The surface covered by this binder consisted of several strands and their adjoining loops on beta-L-arabinobiosidase (HypBA2) from Bifidobacterium longum subsp. longum. The binder was an antibody Fv, made of a VH and a VL chain. All structures were computer models, and all effects on binding were predicted from them, not measured.

Target sequence: TNVDSASKSTTNVAKDADVTGTTYAEKDTNYPAKNAVDGKTVMESFWGTKGSENKTDTLNIKFKDGKQKIDDIRLYFYQSSSSQTISGYAEPANYKLEYQKDDGTWAPIADQVRTPNYAGANYNRIQFTPVETTTIRVTFTPQAGMAVGVKEIEAYNT

Starting design: VH: QVQLVQSGAEVKKPGASVKVSCKAFGYTFTGHALHWVRQAPGQGLEWVGWINPNSGDTNYAQKFQGRVTMTRDTSISTAYMELSRLRSDDTAVYYCARVRWGYEAFDIWGQGTMVTVSS VL: DIQMTQSPSSVSASVGDRVTIACRASESISSYLNWYQQRPGKAPQLLIYAASRLQSGVPSRFSGSGSGTDFTLTINSLQPEDFATYYCQQSWYYPWTFGGGTKLEIK

Co-folded model of the target and the binder:
Amino acid sequence: TNVDSASKSTTNVAKDADVTGTTYAEKDTNYPAKNAVDGKTVMESFWGTKGSENKTDTLNIKFKDGKQKIDDIRLYFYQSSSSQTISGYAEPANYKLEYQKDDGTWAPIADQVRTPNYAGANYNRIQFTPVETTTIRVTFTPQAGMAVGVKEIEAYNT
Amino acid sequence: QVQLVQSGAEVKKPGASVKVSCKAFGYTFTGHALHWVRQAPGQGLEWVGWINPNSGDTNYAQKFQGRVTMTRDTSISTAYMELSRLRSDDTAVYYCARVRWGYEAFDIWGQGTMVTVSS
Amino acid sequence: DIQMTQSPSSVSASVGDRVTIACRASESISSYLNWYQQRPGKAPQLLIYAASRLQSGVPSRFSGSGSGTDFTLTINSLQPEDFATYYCQQSWYYPWTFGGGTKLEIK
Repeated sequence: TNVDSASKSTTNVAKDADVTGTTYAEKDTNYPAKNAVDGKTVMESFWGTKGSENKTDTLNIKFKDGKQKIDDIRLYFYQSSSSQTISGYAEPANYKLEYQKDDGTWAPIADQVRTPNYAGANYNRIQFTPVETTTIRVTFTPQAGMAVGVKEIEAYNT
Repeated sequence: QVQLVQSGAEVKKPGASVKVSCKAFGYTFTGHALHWVRQAPGQGLEWVGWINPNSGDTNYAQKFQGRVTMTRDTSISTAYMELSRLRSDDTAVYYCARVRWGYEAFDIWGQGTMVTVSS
Repeated sequence: DIQMTQSPSSVSASVGDRVTIACRASESISSYLNWYQQRPGKAPQLLIYAASRLQSGVPSRFSGSGSGTDFTLTINSLQPEDFATYYCQQSWYYPWTFGGGTKLEIK
């Protein structure tokens, strides 16, 4: 068994984060940005970009407890099924992970190992050289004709 | 050891098509996006598009939409770019290049394939 | 599309000189700015990624700086092998675009 996998996740520092800097939320639905940090990975609790006219949209995650050391991000996407009333969502074509430096500027998170390498339909784990930051953001490029739904983003120090 | 090896130079007439190959060595072919970039003689670099070698999904610059097709054969770790309805201003060296996630930078380039379009 | 403006278009310099090349994006690209070196007849090679990070195997006399829209490549103590064309490139969003290049020539 893989005891290390089960025991490494002590605290998700992204849970209940301030998402105010997020660029878009679906206007007429219950898919606001806070759904991505509420600790739920169920299909009804996601941040959705349906209706956005932006070429990309950014989910902004300011940790509630200030500066944190992190090395492990987990992203859970919502994917519409053909038989469901919540339509038009698929994993993004691409996503960019950044952290905010002390001087307020943004830098790409370096040395990423992604599992899977491309955005997976549901679960994505991104491991990287540790950073110390108050804020991360993720910028999503949608697939053509689709919107992006994020069920949860989690951040850990493992 | 990590390298991208491209097919040889091509001479084509206007209106024809060309298919350039790019074979990957020394890394897991399906694990990195492959992009195509061209350079006309004496000119700068121009992005053509990319392919996800795992899924086969593609993204093309609008300029090439409808004329370019990018494919791959995972059994031989090879990507292809086909450009149709060639015209003289398609004369260029065509490069394939690997992207490493998180950096979004071209860390490995093929040697280039010269495509000459003349009547 | 994000336009990348690179200056100067050419520079003449001597071995041992310090050279600075500028790159400006038409809108913010965060730190998604890469620098490539292209020697005559060869494919480009990555020098700097994420604005300031040195690619493995690249000599420390190369450095990059900037974020947002304004970026700089600096080459300290030029060597004979550094005479090449240099390109900046943004990877913030598609289409990815390159600067027009800076040709560095021996004086």

Numbering runs sequentially along each chain, without an antibody scheme. Binder residues are marked VH or VL, and all others belong to the target.

At the start, VH Trp101 lay against target Arg114, Asn117 and Tyr118, with CDR-H1 and CDR-H2 also gathered around that tyrosine. VL Tyr32 rested on Lys96, Glu98 and Pro108, while the CDR-L3 backbone hydrogen-bonded to Lys96. Each trial was built on and compared with the best design so far, called the baseline.

In trial 1, VH p.Glu104Val + VL p.Tyr32Arg greatly decreased the binder's predicted affinity. VH Glu104, in CDR-H3, had grazed Asn94 and Lys96, while VL Tyr32, in CDR-L1, had been well packed. The variant could not be placed reliably on the target, so its contacts offered no explanation. Plausibly, losing an aromatic ring while removing a negative charge and adding a positive one near Lys96 was too costly. Both changes were discarded.

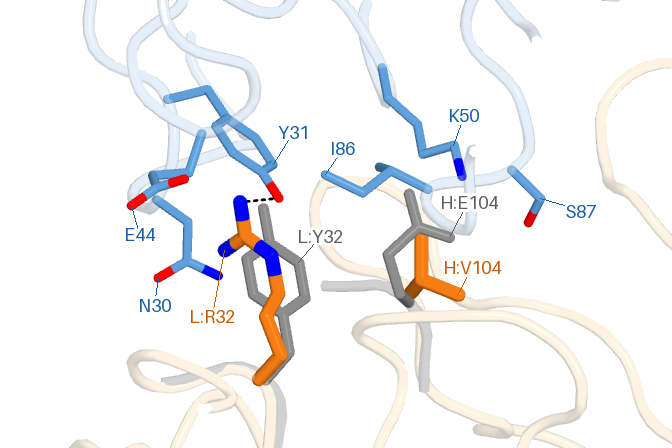
VH p.Glu104Val + VL p.Tyr32Arg, with the old binder overlaid on the new pose, old side chains gray, new ones orange, and target residues including Tyr31, Glu44 and Lys50 blue. In every panel, a dashed line is a polar contact in that particular model; the text follows the consensus of the predictions, so the two can differ.

With VH p.Glu104Asp + VL p.Tyr93Thr + VL p.Trp96Tyr in place in trial 2, the binder was predicted to far outperform the baseline. VH Asp104 kept a negative charge near Lys96 on a shorter side chain. In CDR-L3, VL Thr93 only brushed Lys55, where the tyrosine had packed, and VL Tyr96 lightly met Asn94 and Lys96, where the tryptophan had made no lasting contact. Elsewhere, VH Trp50 settled on Ala93 and VH Asn54 hydrogen-bonded to Tyr118, although VL Ser31 lost a hydrogen bond and VH Asp57 approached the similarly charged Glu91. The smaller side chains may together have let the Fv seat better. All three were carried forward.

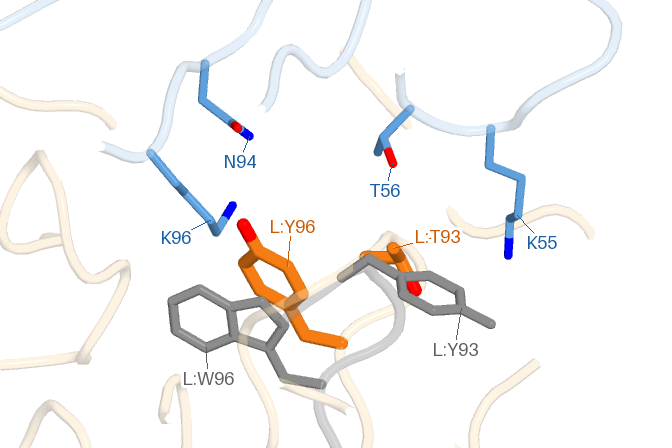
VL p.Tyr93Thr + VL p.Trp96Tyr with target Lys55, Thr56, Asn94 and Lys96.

Per the model, binding after trial 3's VH p.Asp57Asn + VH p.Gly102Ala moved neither up nor down appreciably. In CDR-H2, VH Asn57 removed the charge near Glu91 and hydrogen-bonded to Gln143. In CDR-H3, VH Ala102 rested on Gln112, which glycine had only skimmed. VH Asp104 gained a salt bridge to Lys96, but VL Tyr32 lost a hydrogen bond to the Leu97 backbone. Gains and losses may have cancelled, and the baseline stayed.

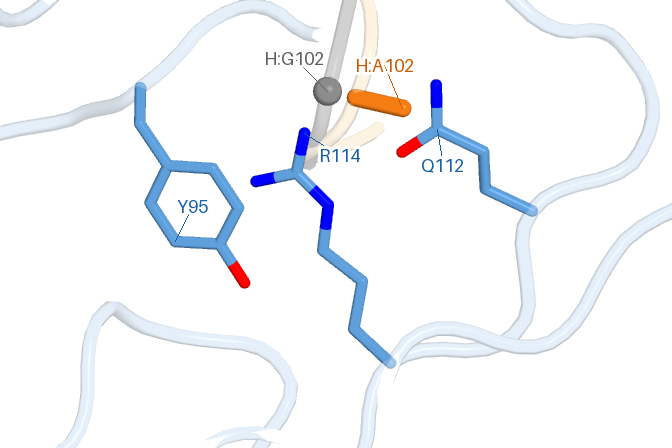
VH p.Gly102Ala with target Tyr95, Gln112 and Arg114.

On the prediction for trial 4, VH p.Trp101Phe + VH p.Gly102Trp + VL p.Tyr94His would make binding much weaker. VH Phe101 lost the tryptophan's hold on Asn117 and Tyr118, while the bulky VH Trp102 spread over Gln112, Arg114 and Asn117. In CDR-L3, VL Tyr94 had hydrogen-bonded to Lys55 and Asn94 and leaned on Thr141, but histidine scarcely reached them. VH Trp50 and VH Asn54 also lost contacts. The new packing apparently could not repay these losses, though no single change could be blamed. The set was dropped.

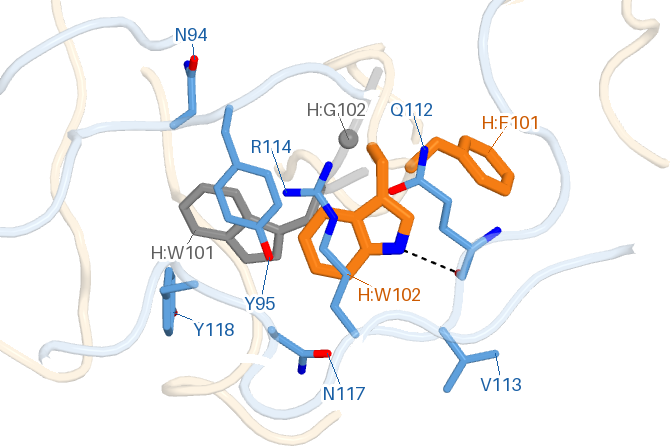
VH p.Trp101Phe + VH p.Gly102Trp with target residues including Gln112, Arg114, Asn117 and Tyr118.

In trial 5, VH p.Asp57Asn alone made the binder slightly inferior to the baseline in predicted binding. The like-charge pairing with Glu91 disappeared, but this time the asparagine found no stable partner, and VH Asn54 lost its hydrogen bond to Tyr118. Relieving a possible repulsion seemed insufficient, and the change was not kept.

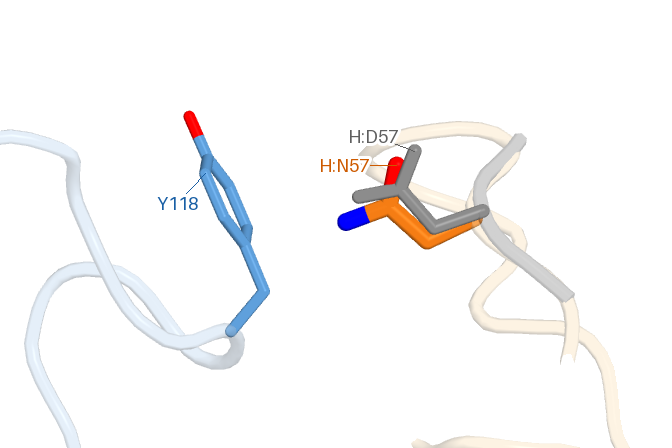
VH p.Asp57Asn with target Tyr118, the old binder overlaid on the new pose.

In trial 6, VH p.Ala33Phe + VH p.Trp101His + VH p.Gly102Ala increased the computed affinity. In CDR-H1, VH Phe33 reached Tyr118, where alanine had made no lasting contact. VH His101 preserved the packing on Asn117 and Tyr118 with a smaller ring, and VH Ala102 fitted against Gln112 and Arg114. New hydrogen bonds joined VH His32 to Asn117 and VH Tyr103 to the Gln112 backbone, although some neighbouring packing was lost. Shrinking one ring may have made room for another around Tyr118, but the credit belonged to the set, which became the baseline.

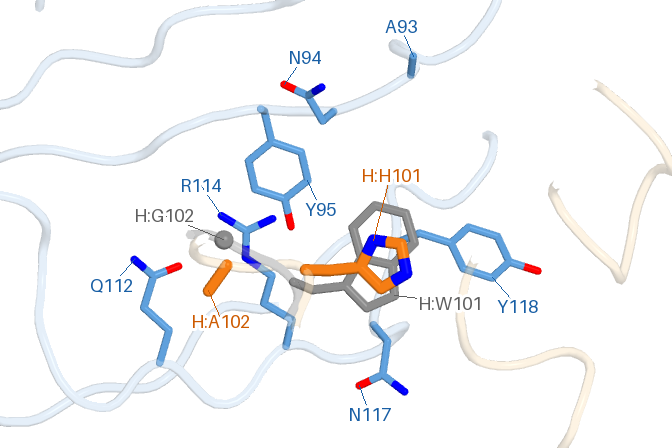
VH p.Trp101His + VH p.Gly102Ala with target residues including Gln112, Arg114, Asn117 and Tyr118.

With VH p.His32Tyr in place in trial 7, the binder roughly matched the baseline in the model. This CDR-H1 position exchanged a hydrogen bond to Asn117 for packing against it. VH Tyr103 gained contact with Pro108 as VH Ala102 left Arg114. The trade looked even, and histidine stayed.

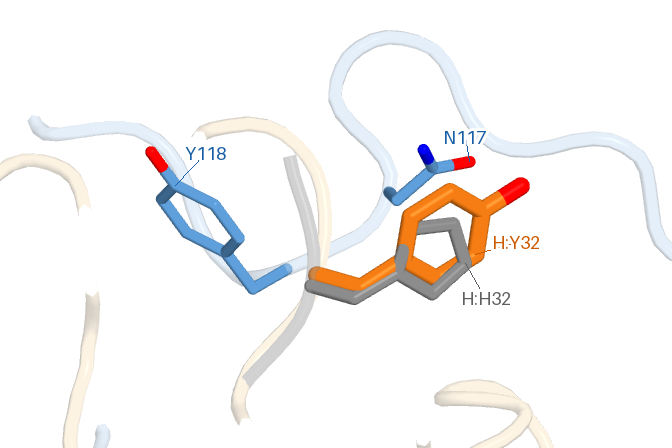
VH p.His32Tyr with target Asn117 and Tyr118.

Modelled binding after trial 8's VH p.Gly31Ser + VH p.His32Tyr held about level. The tyrosine behaved as before, and VH Ser31 kept glycine's hydrogen bond to Asn117. That bond came from the backbone, which may explain why adding a small side chain mattered little. VH Asn52 and VH Asn54 lost contacts with Tyr118, and neither change was adopted.

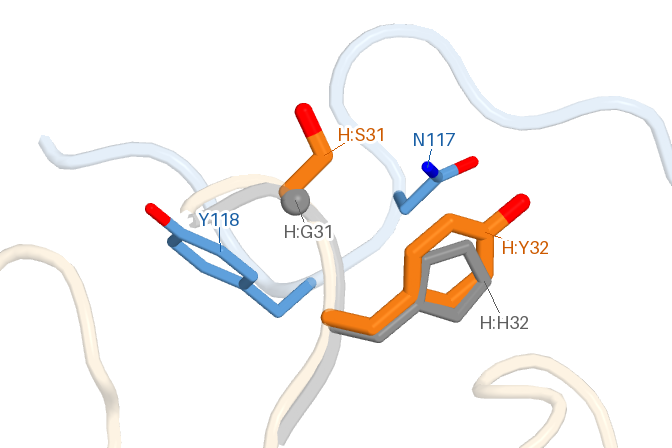
VH p.Gly31Ser + VH p.His32Tyr with target Asn117 and Tyr118.

On the prediction for trial 9, VL p.Ala50Leu would make binding slightly weaker. In CDR-L2, leucine kept alanine's contact with Pro108 and extended to Ala110. However, VH Asn54 and VH Tyr103 lost hydrogen bonds to Tyr118 and the Ile109 backbone, respectively, and VL Tyr32 came off Glu98. The added bulk may have nudged the whole Fv, and alanine was retained.

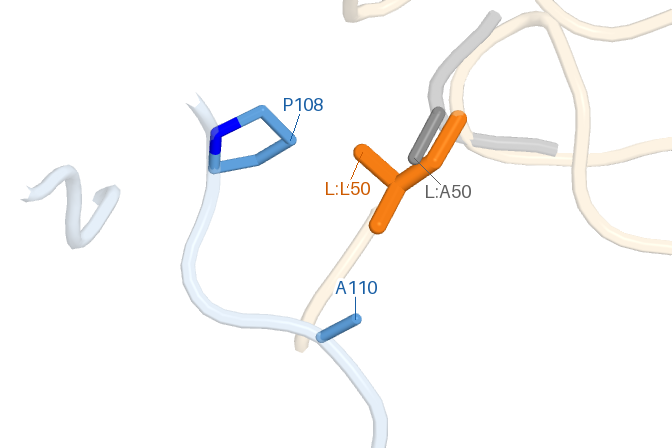
VL p.Ala50Leu with target Pro108 and Ala110.

In trial 10, VH p.Gly31Ser + VH p.Ser55Arg + VH p.Asp57Asn + VL p.Arg53Trp left the binder about on par with the baseline in expected binding. In CDR-H2, VH Arg55 replaced an unengaged serine and formed a salt bridge with Glu91, while VH Asn57 hydrogen-bonded to Gln143. In CDR-L2, VL Trp53 covered Pro108 and Ala110, where arginine had only grazed Ala110. VH Ser31 kept its backbone bond. Lost contacts from VH Thr30, VH His32 and VH Asn52 to the loop bearing Asn117 and Tyr118 perhaps offset the gains. The baseline stood.

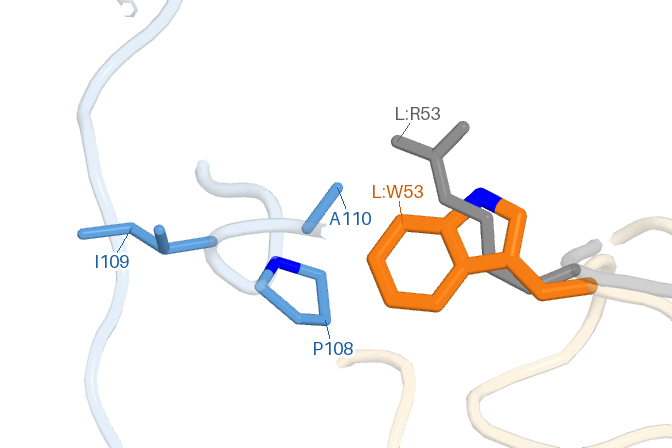
VL p.Arg53Trp with target Pro108, Ile109 and Ala110.

In trial 11, VH p.Ser55Arg alone did not appreciably alter predicted affinity. Arginine again reached Glu91, which serine had not, with no other shift in contacts. Exposed salt bridges often earn little, because pairing costs the charges some hydration and mobility, and that may have applied here. Serine stayed.

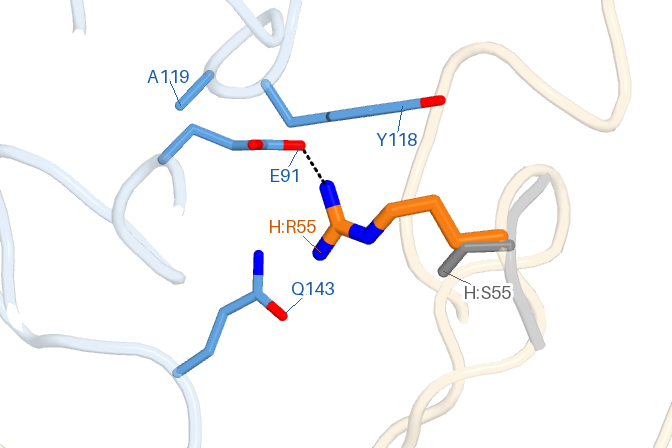
VH p.Ser55Arg with target Glu91, Tyr118, Ala119 and Gln143.

With VH p.Gly31Ser + VH p.Asp57Asn + VL p.Arg53Trp in place in trial 12, the binder was predicted to slightly outperform the baseline. VH Ser31 preserved the backbone bond to Asn117, and VH Asn57 turned a glancing contact with Gln143 into a hydrogen bond. VL Trp53 again lay over Pro108 and Ala110, a nonpolar patch that plausibly suited a broad ring better than a charge. VH His32 lost its hydrogen bond to Asn117. The small gain could not be assigned to one change, and all three were carried forward.

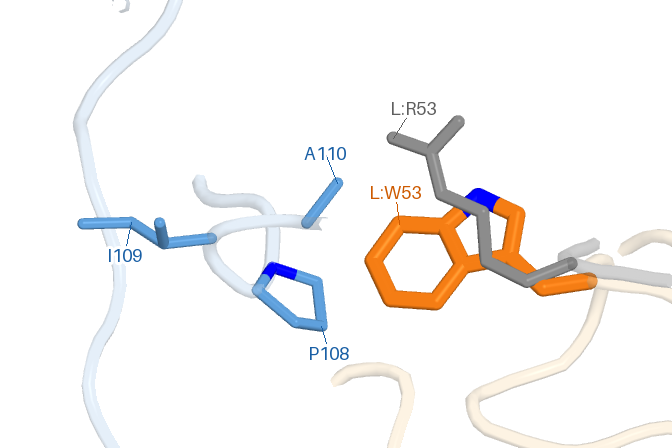
VL p.Arg53Trp with target Pro108, Ile109 and Ala110.

Per the model, binding after trial 13's VH p.His32Tyr + VH p.Val99Ile + VH p.Arg100Trp showed no clear movement. VH Tyr32 pressed against Asn117, which histidine now only brushed, while neither CDR-H3 position engaged the target before or after. VH His101 gained a backbone hydrogen bond to Arg114 and VH Asp104 a salt bridge to Lys96, but VH Ser31 lost its bond to Asn117. These contacts did not readily explain the lack of gain, and the set was dropped.

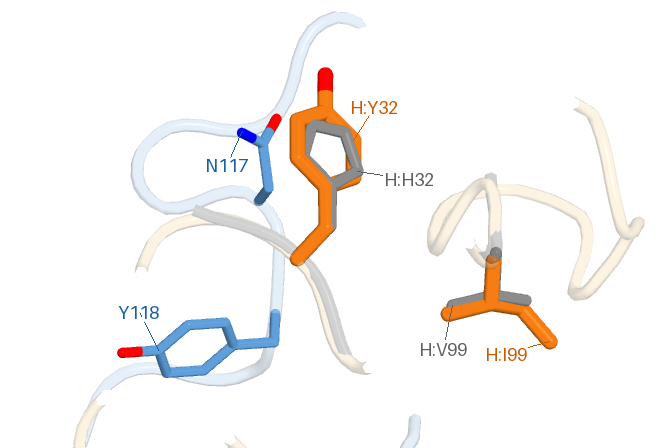
VH p.His32Tyr + VH p.Val99Ile with target Asn117 and Tyr118.

On the prediction for trial 14, VL p.Ser30His would leave binding about the same. In CDR-L1, histidine kept serine's hydrogen bond to Glu98, packed against that residue and also bonded to Arg137. The loss of hydrogen bonds from VH Asn54 to Tyr118 and from VL Tyr94 to Lys55 may have balanced this. Serine was retained.

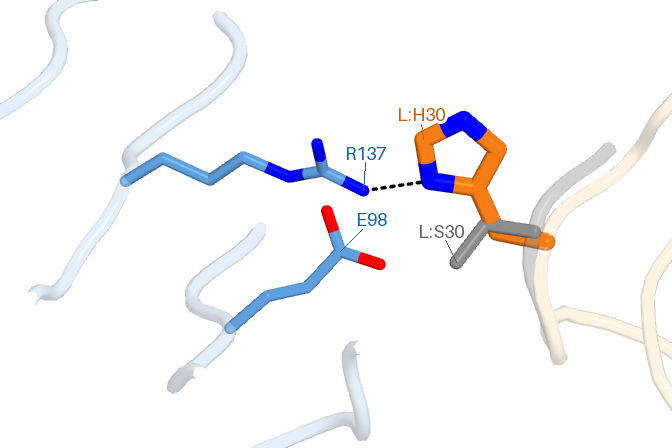
VL p.Ser30His with target Glu98 and Arg137.

The best design overall came from trial 12, with a confidently modelled interface and far better predicted binding than the start.

Final design: VH: QVQLVQSGAEVKKPGASVKVSCKAFGYTFTSHFLHWVRQAPGQGLEWVGWINPNSGNTNYAQKFQGRVTMTRDTSISTAYMELSRLRSDDTAVYYCARVRHAYDAFDIWGQGTMVTVSS VL: DIQMTQSPSSVSASVGDRVTIACRASESISSYLNWYQQRPGKAPQLLIYAASWLQSGVPSRFSGSGSGTDFTLTINSLQPEDFATYYCQQSWTYPYTFGGGTKLEIK

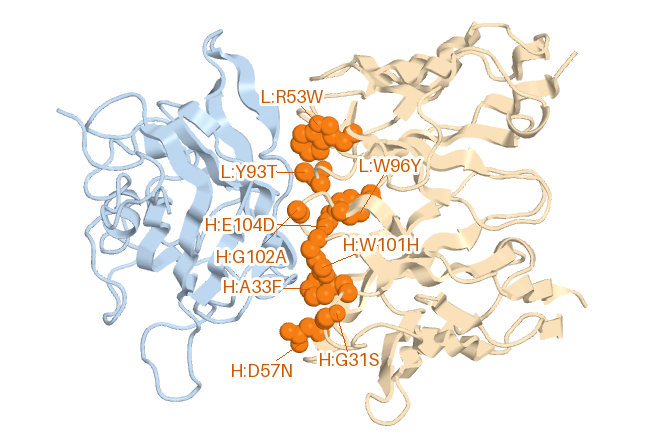
The final complex, with the target pale blue, the binder pale orange and side chains that differ from the start as orange spheres.

The predictions favored a binder that surrounded target Asn117 and Tyr118 with rings, here VH Phe33 and VH His101, supported by hydrogen bonds from the CDR-H1 backbone and VH Asn54. Beside these, a small VH Ala102 fitted Gln112 and Arg114, VH Tyr103 bonded to the target backbone, and a neutral, polar VH Asn57 reached Gln143. Around Asn94 and Lys96, the favored arrangement combined aromatic VL Tyr32, VL Trp92, VL Tyr94 and VL Tyr96 with a small VL Thr93 and a short, acidic VH Asp104. Pro108 accommodated a broad VL Trp53 alongside a small VL Ala50.

The predictions disfavored leucine at VL position 50, the pair of changes that put arginine at VL position 32 and removed the acid near Lys96, and the set that put tryptophan at VH position 102 while replacing VH Trp101 and VL Tyr94. Extra salt bridges or hydrogen bonds often brought no benefit, and every predicted improvement came from changes made in combination.